# Engineering a nanobody interface against a DNA repair protein

The target, a DNA repair protein from a candidate division WOR-3 bacterium: MKLRTALLTFSFNEPVCARADRLRGFFATHFGGFRLVHHHLDDNRLLYRTPLIQYKVVNRQPLVLGVNEGADILRQIYEQLQFIRIGQTDYRLEYKRLYLGEERFGESAGVHTYTFLTPWLALNEQNYQHYVCAGSGAARRALLERILVGNILSLAKGLGYMVTAPIEAEIENYREVRTTLKGTPMLGFLGSFRVNFEIPEYFGLGKSVSRGFGTIGRL

The starting nanobody: EVQLAESGGGLVEPGGSLRLSCAASGRISSNMRLGWGRQAPGKQRELVATINHGGRRMYVDSVKGRFTISRDNAKNTVYLQMNSLKPEDTAVYYCNASRFFLIDDEQTSWGQGTQVTVSS

The site lay mainly on the target's β-strands. The nanobody's framework and CDR2 ran along target Glu94 to Arg104, while CDR3 covered a largely nonpolar surface including target Leu7, Tyr99, Leu117 and Tyr202, with acidic Glu201 nearby. Both chains are numbered sequentially, without an antibody numbering scheme.

Every structure and every effect on binding described here came from computation, not experiment. Each round made substitutions in the best design so far, called the parent sequence.

## The periphery and the CDR3 contact surface

In round 1, the predicted effect of Gly54Asp/Glu106Asp on affinity was beneficial, and the variant became the parent sequence. Neither original residue had a persistent contact with the target, nor did Asp106. The new Asp54, in CDR2, lay near target Glu198, a pairing of like charges that would ordinarily be unfavorable. These contacts did not explain the gain.

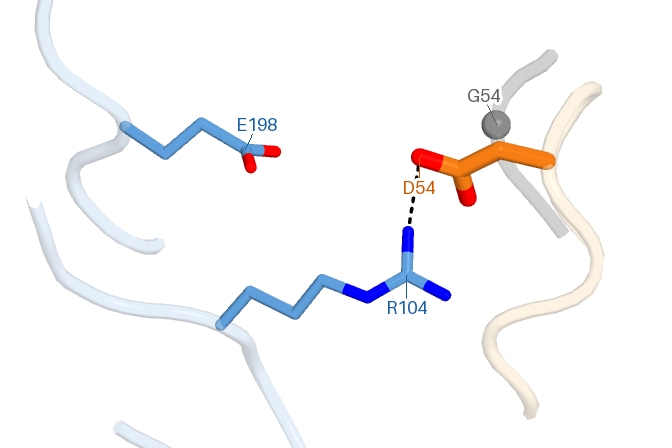
Gly54Asp near target Arg104 and Glu198, with the old residue in gray, the new one in orange and target residues in blue. In every panel, a dashed line is a polar contact in that particular model; some don't hold up in repeat predictions, and the text doesn't count them.

In round 2, Phe101Pro/Leu102Val was compared with the parent sequence and predicted to bind better, so both CDR3 substitutions were kept. Phe101 had rested against target Leu7 and Tyr99, with backbone hydrogen bonds to Glu201 and Tyr202. Pro101 instead packed against target Glu201 and Tyr202, keeping the bond to Tyr202. Val102 retained leucine's contacts with target Thr9 and Tyr99 but not Leu7.

Elsewhere, binder Met58 moved from target Leu100 and Gly101 to Leu7, binder Arg33 gained a hydrogen bond to the backbone of target Arg218, and binder Asp104 gained a backbone hydrogen bond to target Asn59. Proline and β-branched valine both restrict the backbone and may have settled the loop into a better fit, although their contributions could not be separated.

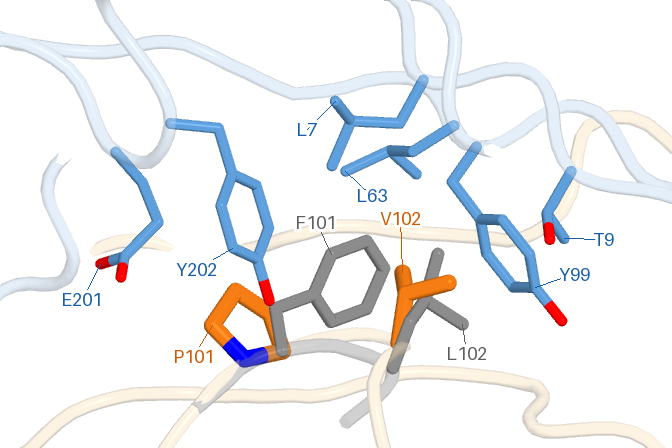
Phe101Pro/Leu102Val among target Leu7, Thr9, Leu63, Tyr99, Glu201 and Tyr202.

## Around target Leu117 and Glu201

Against the target, the Arg57Gly/Phe100Trp form of round 3 was predicted to perform far worse than the parent sequence. Phe100, in CDR3, had nestled against target Thr115, Leu117, Gly217 and Leu219, whereas Arg57, in CDR2, only grazed target Leu100 to Glu102. The variant could not be placed reliably on the target. The larger indole may have been hard to accommodate, or glycine may have loosened CDR2.

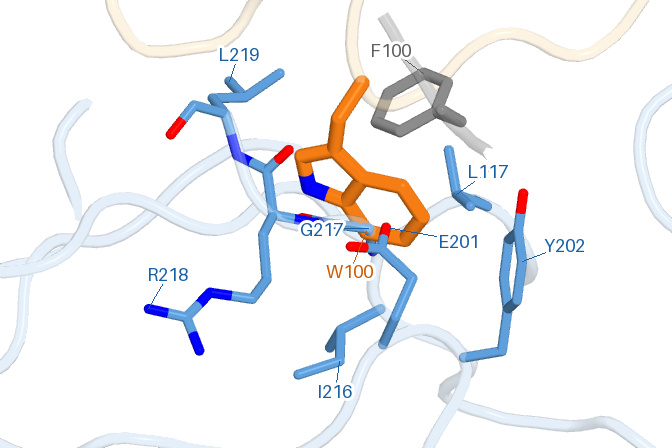
Phe100Trp, superimposed on the parent pose, with target Leu117, Glu201, Tyr202 and Ile216 to Leu219.

In round 4, Arg57Lys/Phe100Arg was a large predicted loss for binding. Lys57 brushed the same strand as the arginine before it, but Arg100 found no lasting partner in this model. Binder Pro101 shifted from target Glu201 to Gly217 and Leu219, while binder Arg33 and Met58 lost their respective contacts with target Arg218 and Leu7. Giving up the phenyl ring's packing without an adequate replacement was a plausible cause.

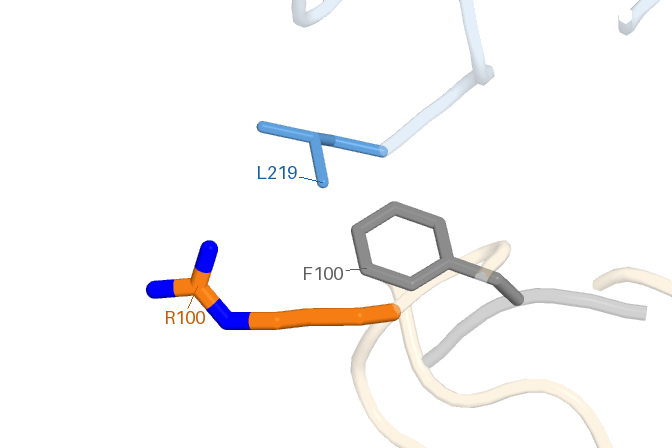
Phe100Arg near target Leu219, with the parent superimposed on the new pose.

With Arg33Tyr/Asp104Gly, in round 5, the binder was expected to grip the target far less well. Arg33, in CDR1, had formed a salt bridge with target Glu201 and a hydrogen bond to the backbone of Arg218. Binder Asp104 had made backbone hydrogen bonds to target Asn59 and Gln61. No dependable model of the complex emerged, but tyrosine could not have supplied the positive charge, and glycine may have made CDR3 too flexible.

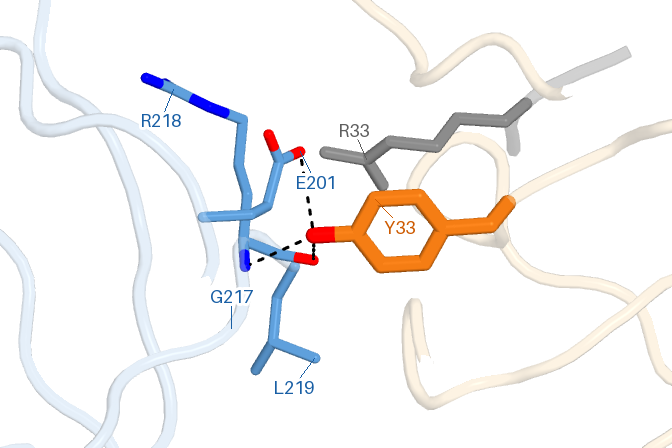
Arg33Tyr beside target Glu201, Gly217, Arg218 and Leu219.

In round 6, the computed effect of Phe100Arg/Asp105Ser/Thr108Asp on affinity was strongly detrimental. Arg100 again replaced none of the phenylalanine's contacts. Further along CDR3, Ser105 lost aspartate's faint touch on target Asn59, and position 108 remained unengaged. Binder Pro101 gained packing against target Gly217 and Leu219, and binder Ile103 a backbone hydrogen bond to target Tyr202. However, binder Arg33 lost its bond to target Arg218 and framework Leu47 parted from target Tyr99, suggesting a disturbance well beyond the loop.

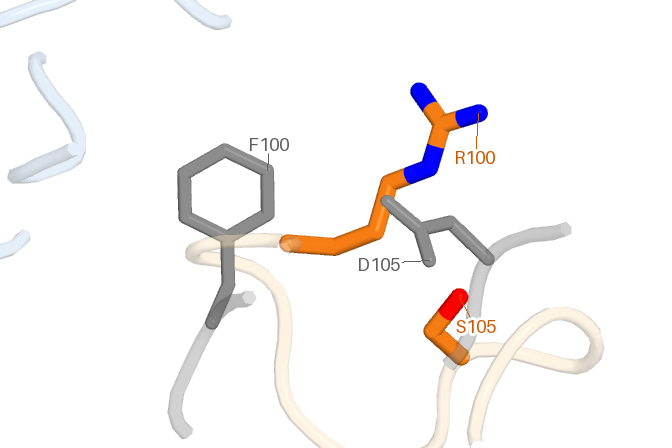
Phe100Arg/Asp105Ser, with the parent superimposed on the new pose and no target residue near enough to draw.

## Contacts across the CDR loops

The Asp54Ser/Ile103Val variant of round 7 was set against the parent sequence, still that of round 2, and its predicted binding was judged far worse. In that parent, Asp54 formed a salt bridge with target Arg104 despite the nearby Glu198, and binder Ile103 lay against target Gln61, Leu63 and Tyr202. The variant's position was uncertain. Removing the charge, trimming the nonpolar side chain, or both could have been responsible.

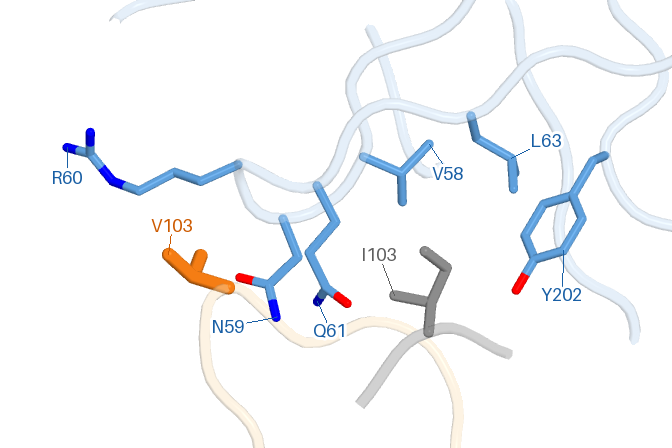
Ile103Val, superimposed on the parent pose, with target Val58 to Gln61, Leu63 and Tyr202.

In round 8, the Arg56Trp/Ile103His form was predicted to perform far below the parent sequence. Arg56, in CDR2, had paired with target Glu103 while lying against the like-charged Arg104 and Arg218. Tryptophan could not preserve that salt bridge, and histidine brought a polar ring where binder Ile103 had met target Leu63 and Tyr202. Either might have mattered, but the modelled complex was too uncertain to reveal new contacts.

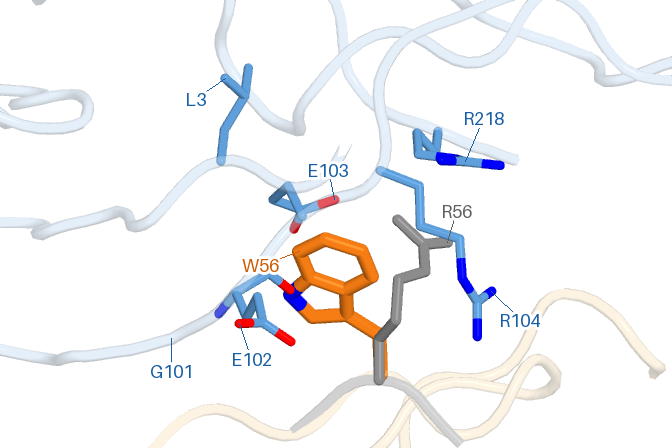
Arg56Trp, superimposed on the parent pose, with target Leu3, Gly101 to Arg104 and Arg218.

Asn31Tyr/Val102Leu, in round 9, was a large loss for computed binding. Asn31, in CDR1, had contacted target Leu219, and binder Val102 had contacted target Thr9 and Tyr99. The variant had no well-defined placement. Leucine had been accommodated at position 102 in the starting design, so the difficulty may have been the bulky Tyr31, or leucine's fit next to Pro101.

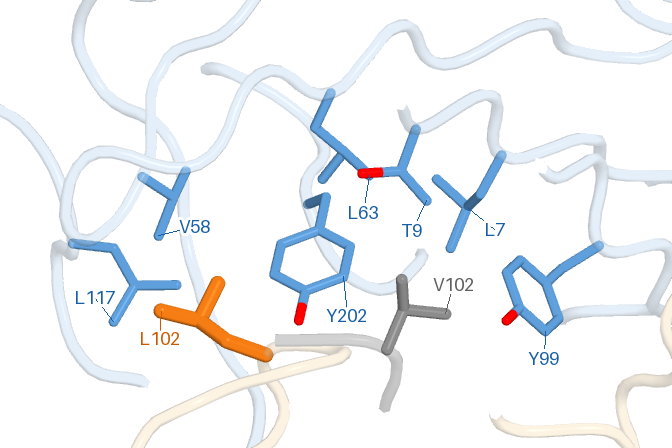
Val102Leu, superimposed on the parent pose, with target residues including Leu7, Thr9, Tyr99 and Tyr202.

With Arg33Asn/Asp104Trp, in round 10, the modelled grip on the target was far weaker. The short, neutral Asn33 kept neither the salt bridge to target Glu201 nor the bond to Arg218. Trp104 merely skimmed target Asn59 and Gln61, where Asp104 had made backbone hydrogen bonds, and framework Asp61 lost its packing against target Leu100. The missing polar interactions offered a likely explanation.

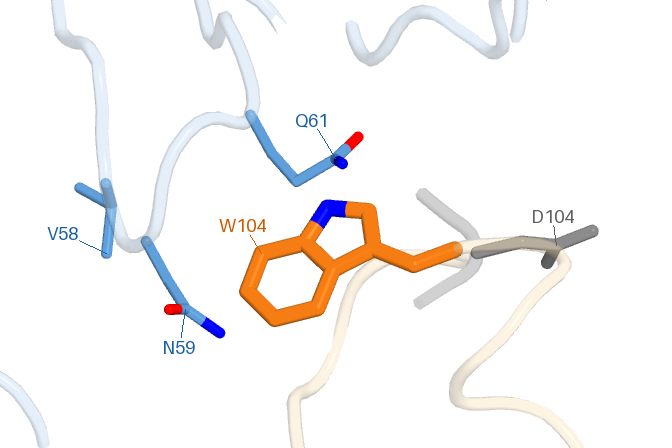
Asp104Trp near target Val58, Asn59 and Gln61, with the parent superimposed on the new pose.

In round 11, the expected effect of Arg33Ile/Arg57Lys on affinity was severely detrimental. The variant could not be positioned with confidence. Lysine conserved the charge at a marginal contact, whereas isoleucine removed the positive partner of target Glu201. Arg33Ile was therefore the likelier cause, although it was not tested alone.

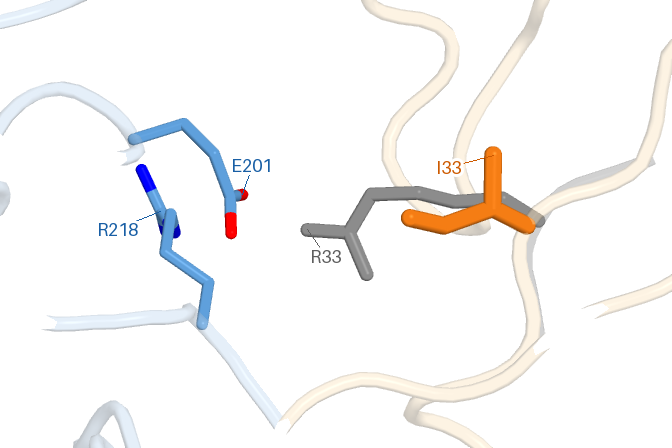
Arg33Ile, superimposed on the parent pose, with target Glu201 and Arg218.

In round 12, Asn52Ser/Arg57Lys/Phe100Arg was predicted to bind better than the parent sequence, and all three substitutions were carried forward. Position 52, in CDR2, had no stable target contact before or after, and Lys57 remained marginal. Arg100 gave up phenylalanine's contacts with target Thr115 and Leu219 but packed against Leu117, Glu201, Tyr202 and Gly217. It also took over from binder Arg33 both the salt bridge to target Glu201 and the hydrogen bond to the Arg218 backbone. Binder Met58 and Val102 gained packing against target Gly101 and Leu7, respectively, while framework Asp61 came near the like-charged target Glu79.

Arginine's aliphatic stem and charged tip appeared to suit this mixed surface, but only in context. The variant differed from that of round 4 solely by Asn52Ser, which therefore turned a large predicted loss into a gain. Serine may have acted through loop conformation, since direct contacts did not account for its effect.

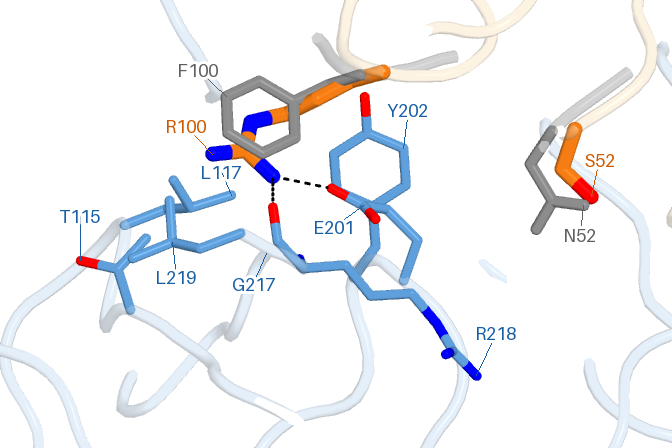
Asn52Ser/Phe100Arg with target Thr115, Leu117, Glu201, Tyr202 and Gly217 to Leu219.

## Target Asn59 and the strand beside CDR2

The Asn31Ser/His53Tyr/Asp104Pro form of round 13 was predicted to perform on a par with the parent sequence and was not adopted. Ser31 touched target Leu219 more lightly than asparagine had, and neither residue at CDR2 position 53 engaged the target. Pro104 preserved the backbone hydrogen bond to target Asn59, suggesting that the main chain mattered more here than the carboxylate.

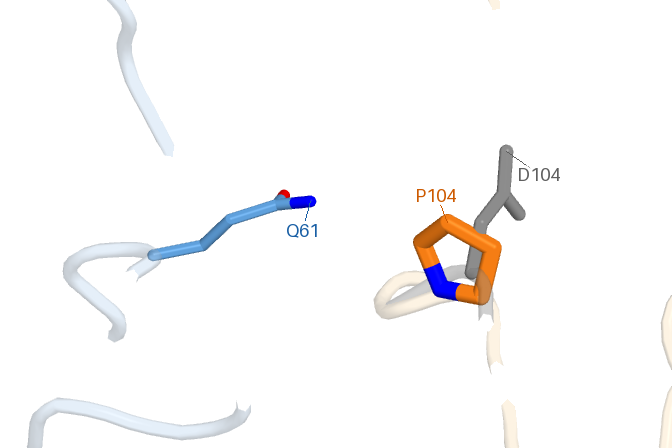
Asp104Pro beside target Gln61.

In round 14, Met58Glu/Tyr59Leu was a major predicted loss for binding. In CDR2, Met58 had packed against target Leu7, Tyr99, Leu100 and Gly101, and binder Tyr59 had shared a main-chain hydrogen bond with target Leu100. No trustworthy arrangement of the new complex was found. Burying a carboxylate on that largely nonpolar patch would probably be costly. Leucine could in principle keep the main-chain bond, but might have altered the strand's support.

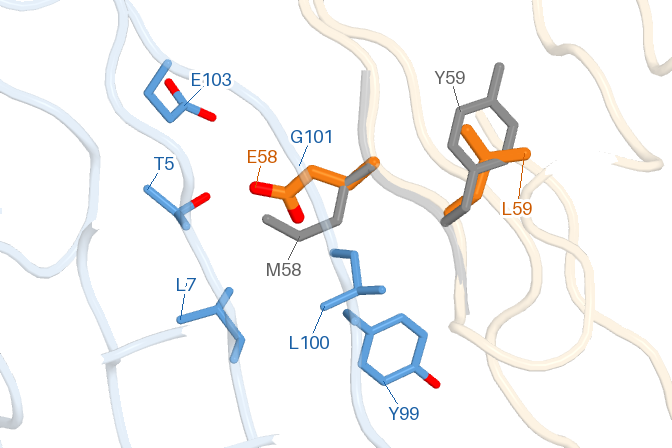
Met58Glu/Tyr59Leu, superimposed on the parent pose, with target Thr5, Leu7, Tyr99 to Gly101 and Glu103.

With Arg56Tyr/Asp104Ser, in round 15, the binder was expected to hold the target less well, and the parent sequence was retained. Tyr56 lay against target Glu103 and Arg104, but lacked arginine's salt bridge to Glu103 and its contact with Arg218. Ser104 only grazed target Asn59, without the backbone hydrogen bond, and binder Ile103 lost contact with target Leu63. The new aromatic packing apparently did not compensate.

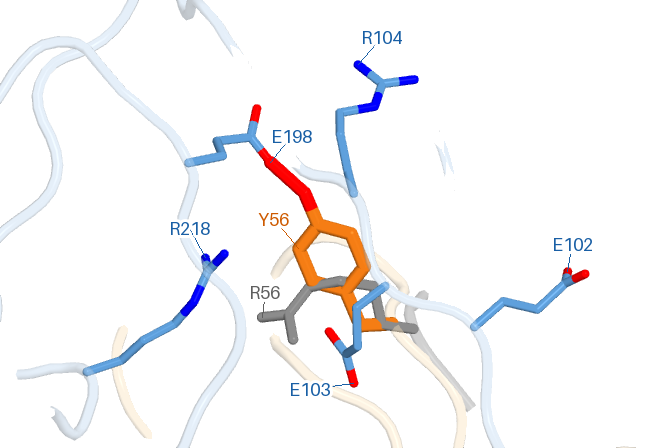
Arg56Tyr among target Glu102, Glu103, Arg104, Glu198 and Arg218.

## The interface as a whole

The best design came from round 12 and carried Asn52Ser/Gly54Asp/Arg57Lys/Phe100Arg/Phe101Pro/Leu102Val/Glu106Asp. Its interface was modelled with confidence, and it was predicted to bind far better than the starting nanobody.

Its sequence: EVQLAESGGGLVEPGGSLRLSCAASGRISSNMRLGWGRQAPGKQRELVATISHDGRKMYVDSVKGRFTISRDNAKNTVYLQMNSLKPEDTAVYYCNASRRPVIDDDQTSWGQGTQVTVSS

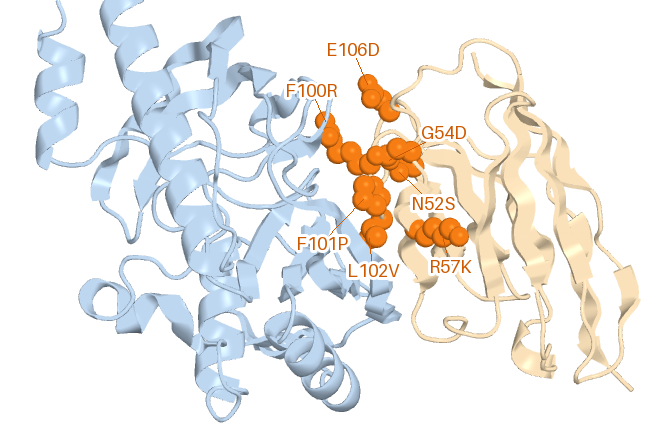
The final complex, with the target in pale blue, the binder in pale orange and side chains that differ from the start as orange spheres.

The predictions favored a binder that lay along the target's Glu94 to Arg104 strand. Binder Tyr59 and Asp61 supplied main-chain hydrogen bonds, and nonpolar Leu47, Met58 and Val60 covered target Tyr99. On either side, binder Glu46 and Arg56 paired with target Arg97 and Glu103, respectively.

In CDR3, they favored compact Pro101 and Val102, followed by Ile103 against target Leu63 and Tyr202, and a residue 104 that preserved the backbone bond to target Asn59. They also favored an arginine reaching target Glu201 and the Arg218 backbone. This came either from binder position 33, with Phe100 packed nearby, or from position 100 in the design that also carried Ser52.

Because substitutions were made together, the features to avoid were less certain. The predictions went against variants that left target Glu201 without a positive partner, left the Leu117 patch uncovered, made binder position 58 acidic, replaced binder Arg56 with an aromatic residue, or made binder Ile103 smaller or polar.